Replacements in a nanobody against thioester dehydrase

The target is thioester dehydrase from Pseudoalteromonas.

Target sequence: MKKLIKTQPDLLTYEKIDHSYTLSLLVPHDLDYFKGHFTDGPILAGVVQLDWAVAAICKYYNVQQPVKNVEVLKFQVVITPGIKIELLLQQKAENKYTFSYHSAKGQHASGRIIFDSLINE

Starting nanobody, numbered sequentially rather than by an antibody scheme: QVQLVESGGALVQPGGSLRLSCAASGFTSRIYLMRWYRQAPGKEREWVAAIFVLRNVPTYEDSVKGRFTISRDDARNTVYLQMNSLKPEDTAVYYCAASSDRFGLNIYKTSSVDHWGQGTQVTVSS

Co-folded model of the target and the binder:
């Protein structure tokens, strides 16, 4: 199986307002997820959208704990190569975050990420 | 040829625990989502839990949340379902499932499954 090398979106800019981050991303045409026989009309897989969201939450909120659960996961509008997309991250509780992807076409995906608690006593 | 082989099903008393395993082999395309389903007698096959393999992120059906844990061993290409606090309602044939390309619209429905295992029987009875 071919090794994946180009796997990340291009971060164009980000903005923090209160406890939320909005990341403006470009979805490159040359992502390895679009190559081969994954689809005859390349679509960014939902698992990749989730991977990018979790990684961003960990980075911007400095979360070290593993993910315990994902809830209310919805994939509504496909993400295709070359689009600009905004990823909104919000903290809802100590170990609970939401993400959503948006563009001019509306909301593409959303979900709630629950991490293990540091103090679960 | 893609193969999914479940094991670990047994007869246990209520409150007991079991660990199911699903050994995966023969994949020629990238698999991003591994799932467990179950089918009780006379019922439709229903989703139980899933793991997104890129980051091993779990998600669970409400009735098993807190009792079941899905996990994955990348080195062995094996997915596990640790089932604790078992109830008679958990009695079913448990199936492992894999999906390569049908993400995003409804990851819980059986219509999105590319490959099924043969199943392993779990019976919870006093």
């Amino acid at each position: 199986m071919k090794k994946l090398i180009k796997t990340q979106p291009d971060l164009l800019t980000y903005e923090k307002i209160d406890h939320s981050y909005t990341l403006s991303l470009l979805v490159p045409h040359d992502l390895d997820y679009f190559k081969g026989h994954f689809t005859d009309g390349p679509i960014l897989a939902g698992v990749v959208q989730l991977d990018w969201a979790v990684a961003a939450i960990c980075k911007y909120y400095n979360v070290q704990q593993p993910v315990k659960n994902v809830e209310v996961l919805k994939f509504q509008v496909v993400i295709t190569p070359g689009i600009k997309i905004e990823l909104l991250l919000q903290q809802k509780a100590e170990n609970k975050y939401t993400f959503s992807y948006h563009s001019a076409k509306g909301q593409h995906a959303s979900g709630r990420i629950i991490f293990d608690s540091l103090i679960n006593e | 040829q893609v193969q999914l082989v479940e094991s670990g099903g047994a007869l246990v008393q209520p409150g007991g625990s079991l660990r199911l395993s699903c050994a995966a082999s023969g994949f020629t395309s990238r698999i991003y989502l591994m799932r467990w389903y179950r089918q009780a007698p006379g019922k439709e096959r229903e989703w139980v839990a899933a793991i997104f393999v890129l980051r091993n992120v779990p998600t669970y059906e409400d009735s098993v949340k807190g009792r079941f844990t899905i996990s994955r061993d990348d080195a062995r290409n094996t997915v596990y379902l640790q089932m604790n606090s078992l109830k008679p309602e958990d009695t079913a044939v448990y199936y492992c499932a894999a999906s390569s390309d049908r993400f995003g619209l409804n990851i819980y429905k059986t219509s999105s499954v590319d490959h099924w295992g043969q199943g392993t029987q779990v019976t919870v009875s006093s």

All structures and outcomes here are computed rather than measured, with each effect drawn from a comparison of predicted interfaces.

Take T110A, in the binder's CDR3, where the threonine has no lasting contact with the target. What is the net effect on predicted binding when the parent, meaning the best design so far, receives this replacement?

Result: No net effect. Alanine makes no lasting contact either, which probably explains the indifference. The starting design remains the parent.

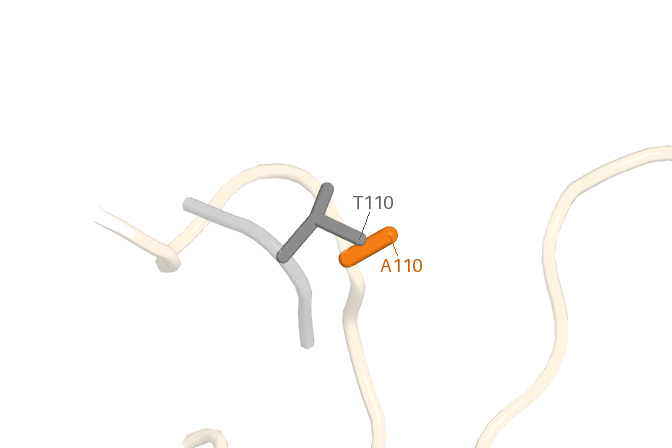
T110A, with no target residue near enough to draw; close-ups show old side chains in gray, new ones in orange and target residues in blue. Each close-up shows one of several predicted models, with close polar atoms joined by dashes; the text counts only contacts that most of the models share.

G104, also in CDR3, only grazes target F75. Does G104L give better predicted affinity than the parent has?

Result: Yes, better predicted affinity. The leucine rests against target F75 and Q76, probably burying surface that glycine, with no side chain, leaves open. This mutant becomes the parent.

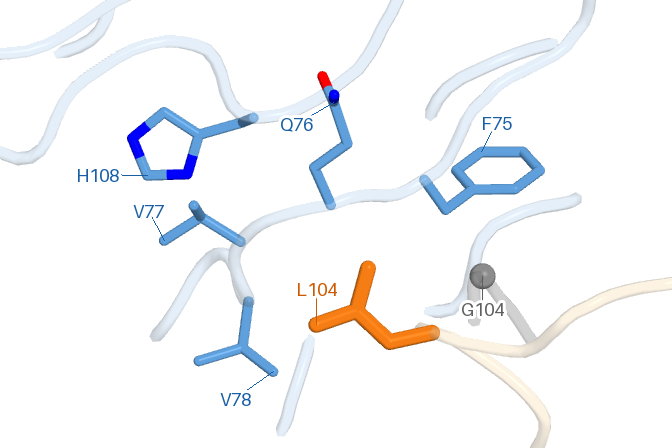
G104L with target F75, Q76, V77, V78 and H108.

F52 in CDR2 sits against target V47, L50, L73 and F75, while R102 in CDR3 shares a backbone hydrogen bond with target G46. Compare the F52W and R102Y mutant with the parent: which is predicted to bind more tightly?

Result: The parent, by far. The mutant cannot be placed reliably on the target. Tryptophan may be too bulky for that hydrophobic patch, though R102Y could also be responsible.

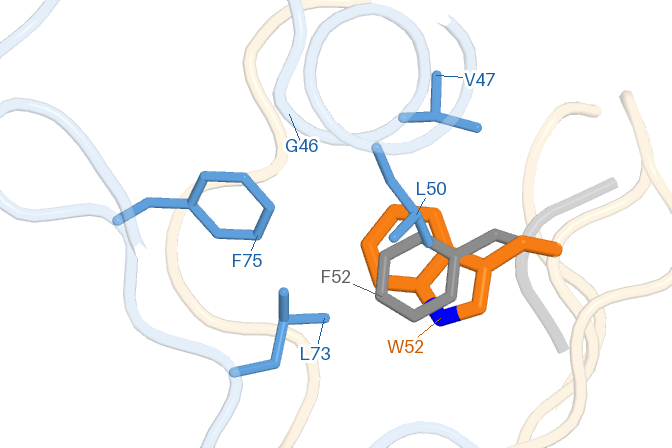
F52W with target G46, V47, L50, L73 and F75.

V57 in CDR2 touches target L50, V67 and V70, and F103 in CDR3 lies against target I43 and V78. In which direction do V57I and F103Q together push predicted binding?

Result: Upward, and both are carried forward. Isoleucine keeps target L50 and V70 and trades V67 for V54, while glutamine keeps the phenylalanine's partners. The larger side chain at 57 may fill its hydrophobic site better, but either replacement could account for the gain.

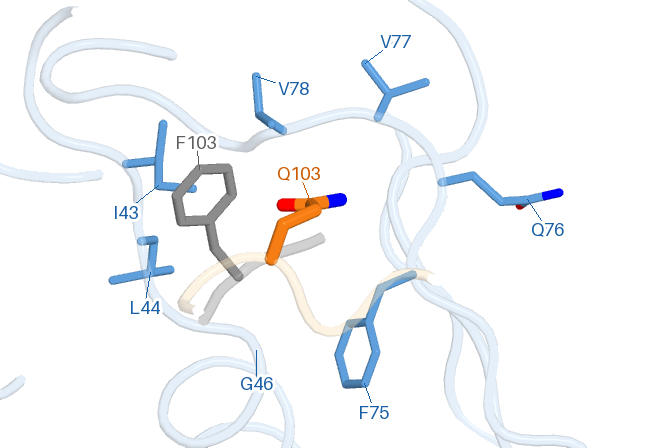
F103Q among target residues including I43, F75 and V78.

Binder I57 now meets target L50, V54 and V70, whereas S100 in CDR3 has no regular partner. How would you characterise the predicted effect of I57L with S100R?

Result: Favourable: modelled binding improves, and this mutant becomes the parent. Leucine adds target V67 to the isoleucine's partners. R100 makes no lasting contact, but its neighbour D101 now lies against target A45 and hydrogen-bonds to the backbone of target G46 and V47. Binder P58, Y60 and R102 lose contacts with target V67, N69 and F38, respectively. The gain may reflect a better fit at 57, a resettled CDR3, or both.

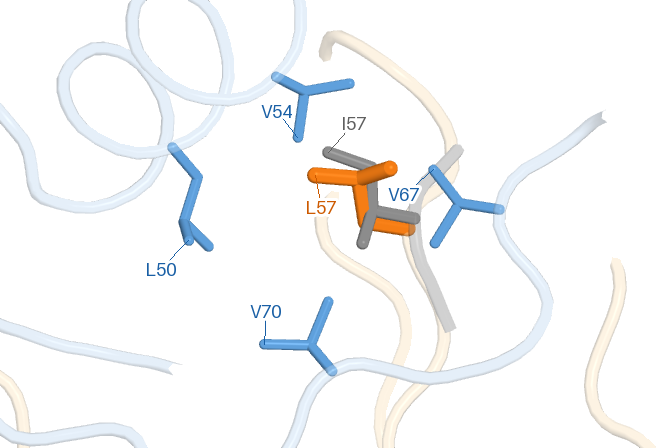
I57L with target L50, V54, V67 and V70.

In this parent, L57 touches target L50, V54, V67 and V70, and binder L104 lies along target Q76, V77 and V78. What is the net effect on predicted binding of L57I with L104G?

Result: A net loss. Isoleucine gives up target V70, and glycine merely brushes target F75. Binder R55 also loses a hydrogen bond to the backbone of target D51, although binder R30 and P58 gain contacts. Reduced packing at either replaced position is a plausible cause. Both leucines stay.

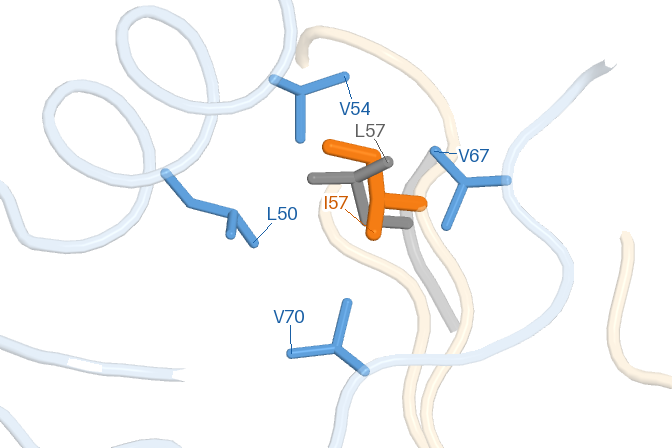
L57I with target L50, V54, V67 and V70.

T28 in CDR1 grazes target M1, and L54 in CDR2 nestles among target Y33, V47, V48 and D51. Does T28A with L54R give better predicted affinity than the parent has?

Result: No, far poorer predicted affinity. Alanine has no lasting contact, and arginine only skims target Y33 and D51. Binder I31, R55 and L57 lose contacts too. Since T28 touches so little, the likelier cause is a charged side chain where leucine covered the target's valines, even with an aspartate nearby.

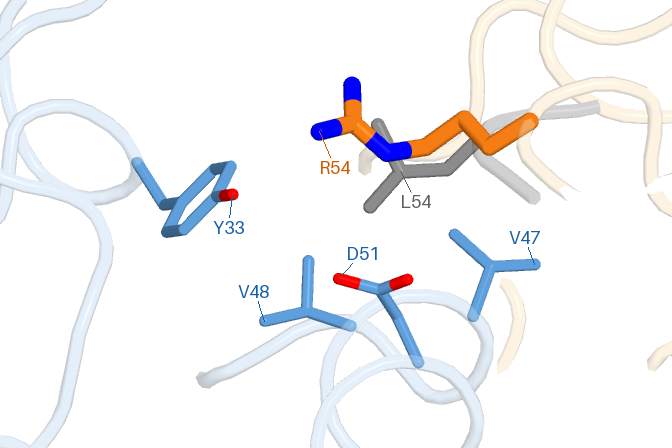
L54R with target Y33, V47, V48 and D51.

Y32 in CDR1 just reaches target V47, and Q103 in CDR3 now only brushes target D40 and I43. Which is expected to bind more tightly, the parent or the mutant with Y32L and Q103F?

Result: The parent. Leucine settles against target V47, phenylalanine against target I43, and binder L104 trades target V77 for F75. However, binder I31 loses target Y33 and binder D101 loses target A45. Closer local packing may come at the expense of neighbouring contacts, though neither replacement can be singled out.

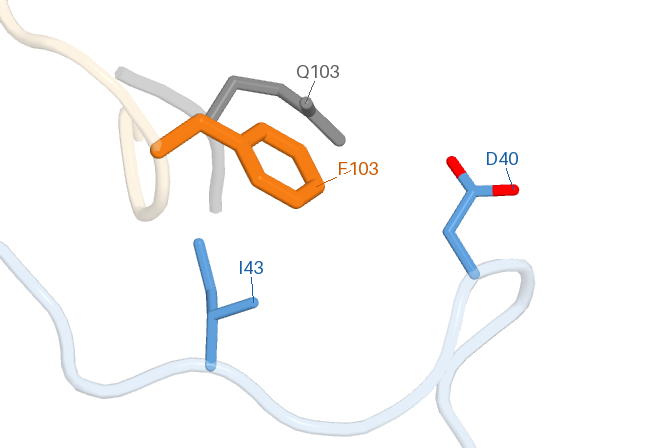
Q103F with target D40 and I43.

R55 in CDR2 lies against target D51, V54 and A55, forming a salt bridge with D51 and a hydrogen bond to its backbone. Binder F52 covers target V47, L50 and L73. In which direction do F52I and R55W push predicted binding?

Result: Steeply downward, with no dependable model of the complex. Tryptophan cannot form the salt bridge, and isoleucine lacks the ring's broad face, so either or both could be to blame.

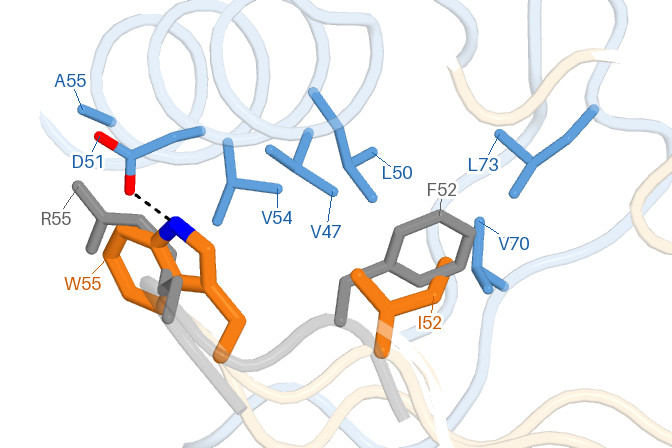
R55W and F52I with target V47, L50, D51, V54, A55, V70 and L73.

In CDR3, R102 now grazes target I43, while binder L104 rests on target Q76, V77 and V78. How would you characterise the predicted effect of R102S with L104G?

Result: Neutral: modelled binding is about the same, and the parent stays. Serine still grazes target I43, glycine skims target F75, and binder L105 picks up target Q76. That neighbour may compensate, which suggests that the value of L104 depends on the loop around it.

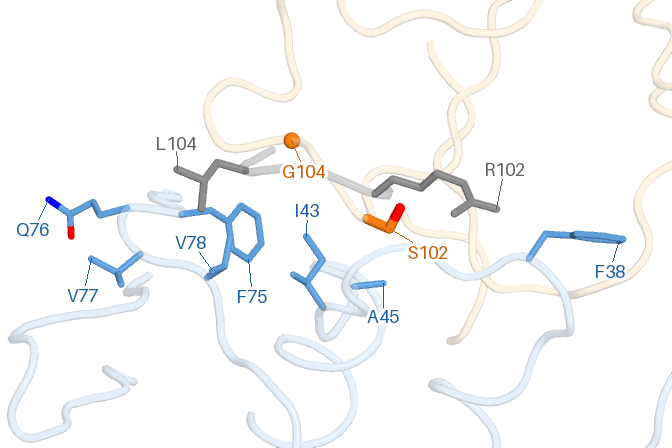
L104G and R102S with target F38, I43, A45, F75, Q76, V77 and V78.

I31 in CDR1 leans on the ring of target Y33. What is the net effect of I31T on predicted binding?

Result: A net loss. Threonine keeps target Y33 and adds V47, so the contacts alone do not explain the outcome. Perhaps its hydroxyl is costly to bury among nonpolar groups.

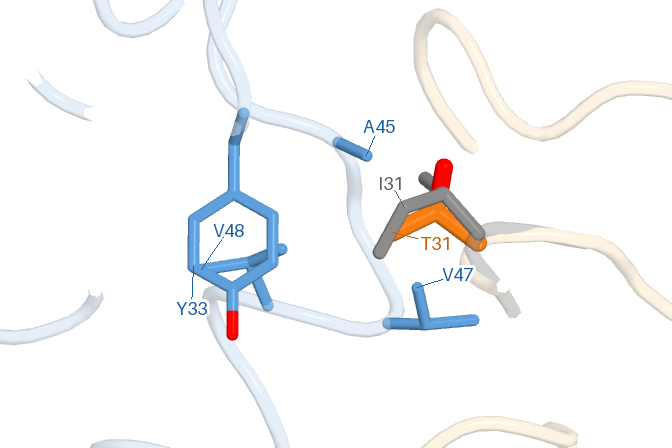
I31T with target Y33, A45, V47 and V48.

F27 in CDR1 scarcely reaches target M1, while binder R55 pairs with target D51 and touches V54 and A55. Does F27L with R55P give better predicted affinity than the parent has?

Result: No, far poorer predicted affinity, and no trustworthy bound arrangement emerges. Proline removes the charge and constrains the CDR2 backbone, making it the stronger suspect, although F27L may contribute.

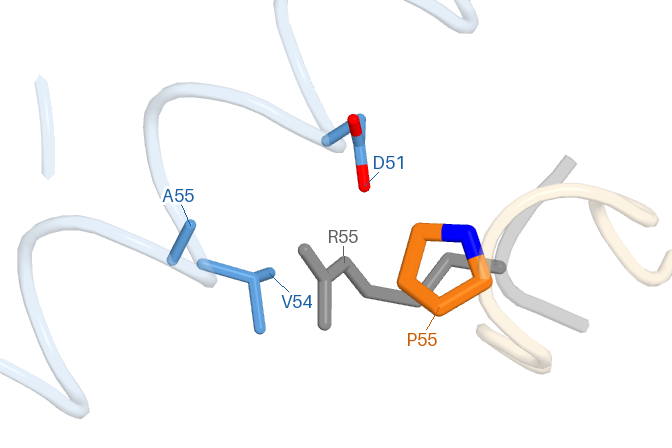
R55P with target D51, V54 and A55.

Now consider R55N alone, replacing that same arginine beside target D51, V54 and A55. Which is predicted to bind more tightly, mutant or parent?

Result: The parent, by a wide margin. Asparagine hydrogen-bonds to target D51, but the salt bridge and the arginine's packing are gone. Binder D101 also loses target A45, while binder L104 gains target F75. This single replacement isolates position 55 and suggests that a hydrogen bond cannot stand in for arginine's charge and reach.

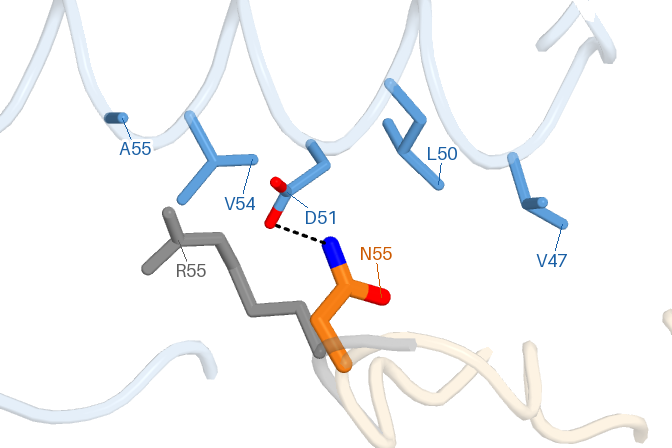
R55N with target V47, L50, D51, V54 and A55.

Binder T28 lightly touches target M1, and binder L57 sits among target L50, V54, V67 and V70. In which direction do T28L and L57F push predicted binding?

Result: Sharply downward. L28 finds no lasting partner, and phenylalanine keeps target L50, V54 and V67 but loses V70. Binder Y32, P58 and Y60 gain contacts, yet I31 loses target Y33, and R55 loses target V54 and its bond to the D51 backbone. The ring may crowd the site and displace R55, though its effect is not separated from that of T28L.

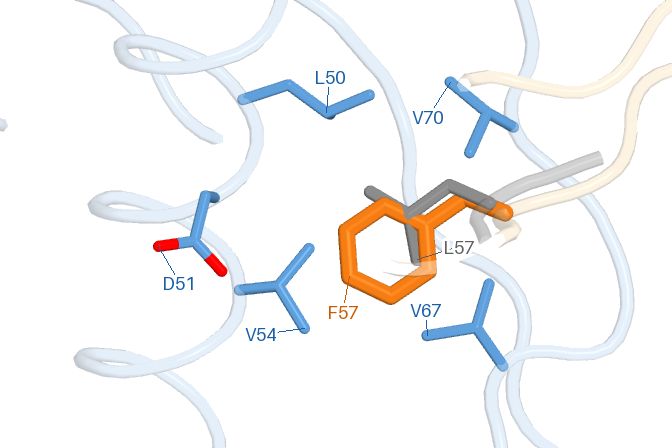
L57F with target L50, D51, V54, V67 and V70.

Q103 in CDR3 makes only glancing contact with target D40 and I43. How would you characterise the predicted effect of shortening it through Q103N?

Result: Neutral: computed binding is essentially unaltered, and the parent is kept. Asparagine brushes target I43 and V78, while binder P58 gains target K68 and binder L104 gains target F75. Either amide seems acceptable at this lightly engaged position.

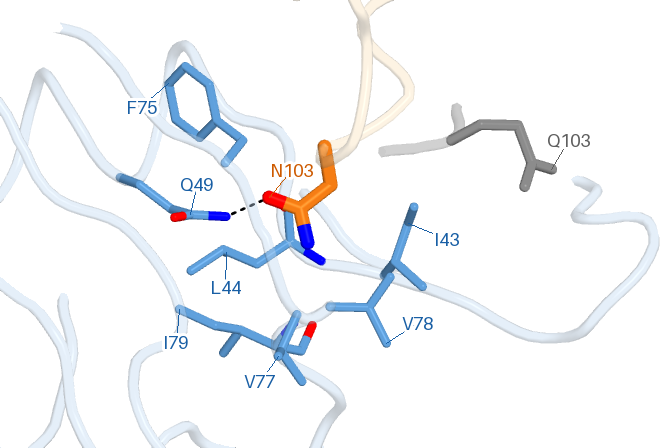
Q103N, with the old binder laid onto the new pose, near target residues including I43, F75 and V78.

Binder R55 holds its salt bridge to target D51, and L105 in CDR3 skims target F75. What is the net effect on predicted binding of R55H with L105I?

Result: A large net loss. Histidine touches and hydrogen-bonds to target D51, and isoleucine still skims target F75, but the binder shifts. Its I31, L54 and L57 lose target Y33, D51 and V54, respectively, while its L104 gains target G46 and F75. As with asparagine, a shorter, mostly neutral side chain at 55 is the likely cause.

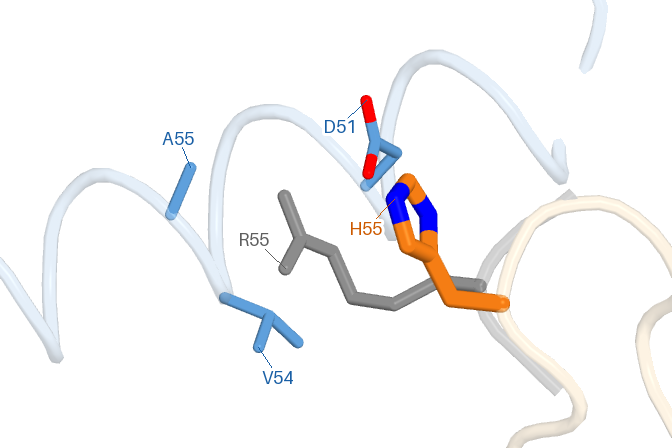
R55H with target D51, V54 and A55.

In CDR2, F52 covers target V47, L50 and L73, and L54 meets target Y33, V47, V48 and D51. Does F52A with L54K give better predicted affinity than the parent has?

Result: No, far poorer predicted affinity, with no reliable placement on the target. Alanine probably leaves a gap, and lysine would bring charge to a largely nonpolar surface. Their shares of the loss are unknown.

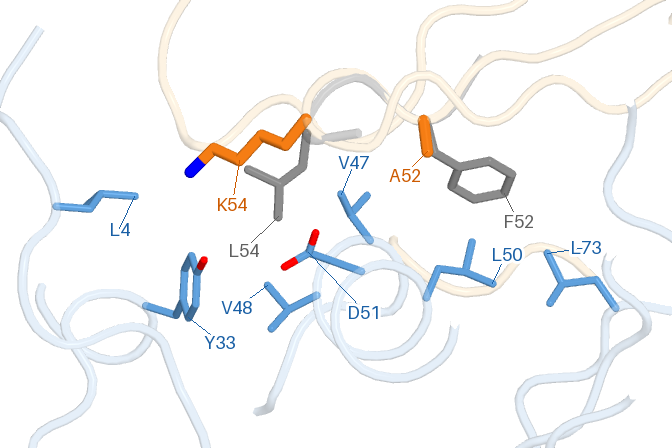
L54K and F52A, laid onto the parent's pose, with target L4, Y33, V47, V48, L50, D51 and L73.

L57 in CDR2 is surrounded by target L50, V54, V67 and V70. In which direction does L57K push predicted binding?

Result: Far downward, and the complex cannot be modelled with confidence. All those neighbours are hydrophobic, so the likely penalty is burying a charge with nothing to balance it.

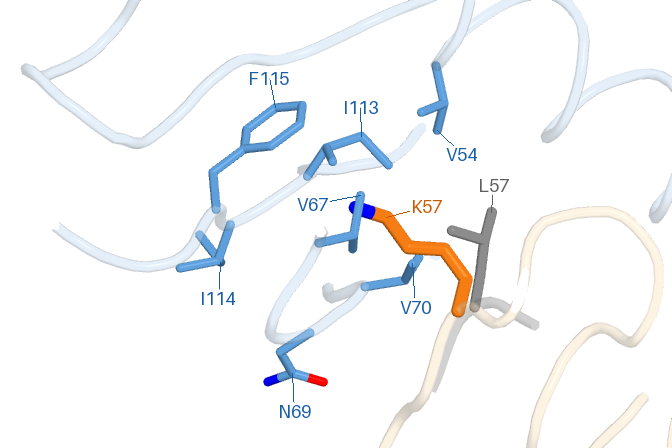
L57K, laid onto the parent's pose, near target residues including V54, V67 and V70.

The best design overall carries V57L, S100R, F103Q and G104L. Its interface is modelled with confidence, and its predicted binding is far better than that of the starting nanobody.

Final sequence: QVQLVESGGALVQPGGSLRLSCAASGFTSRIYLMRWYRQAPGKEREWVAAIFVLRNLPTYEDSVKGRFTISRDDARNTVYLQMNSLKPEDTAVYYCAASRDRQLLNIYKTSSVDHWGQGTQVTVSS

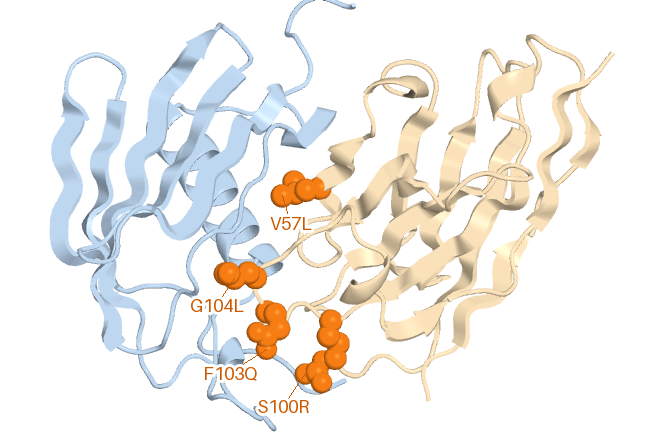
The final complex, with the target pale blue, the binder pale orange and side chains that differ from the start as orange spheres.

What, then, does this target want from a binder? The predictions favour an interface built on CDR2, with F52, L54 and L57 covering the hydrophobic surface around target V47, V48, L50, V54, V67, V70 and L73. Position 57 appears to suit a medium-sized aliphatic side chain, and position 55 a long, positive arginine that pairs with target D51. Binder P58 and T59 hydrogen-bond to the backbone of target V70, and framework K65 pairs with target E71, although no mutant tests these positions.

Around that core, the predictions favour isoleucine at 31 against target Y33 and, depending on its neighbours, leucine at 104 along target Q76 to V78. The best design also sets D101 against the backbone of target G46 and V47, and it tolerates either amide at 103. The clearest things to avoid are a charge at 57 and the loss of arginine at 55. Paired replacements also argue, less directly, against charge at 54, an aromatic ring at 57, and a larger or smaller side chain in place of F52.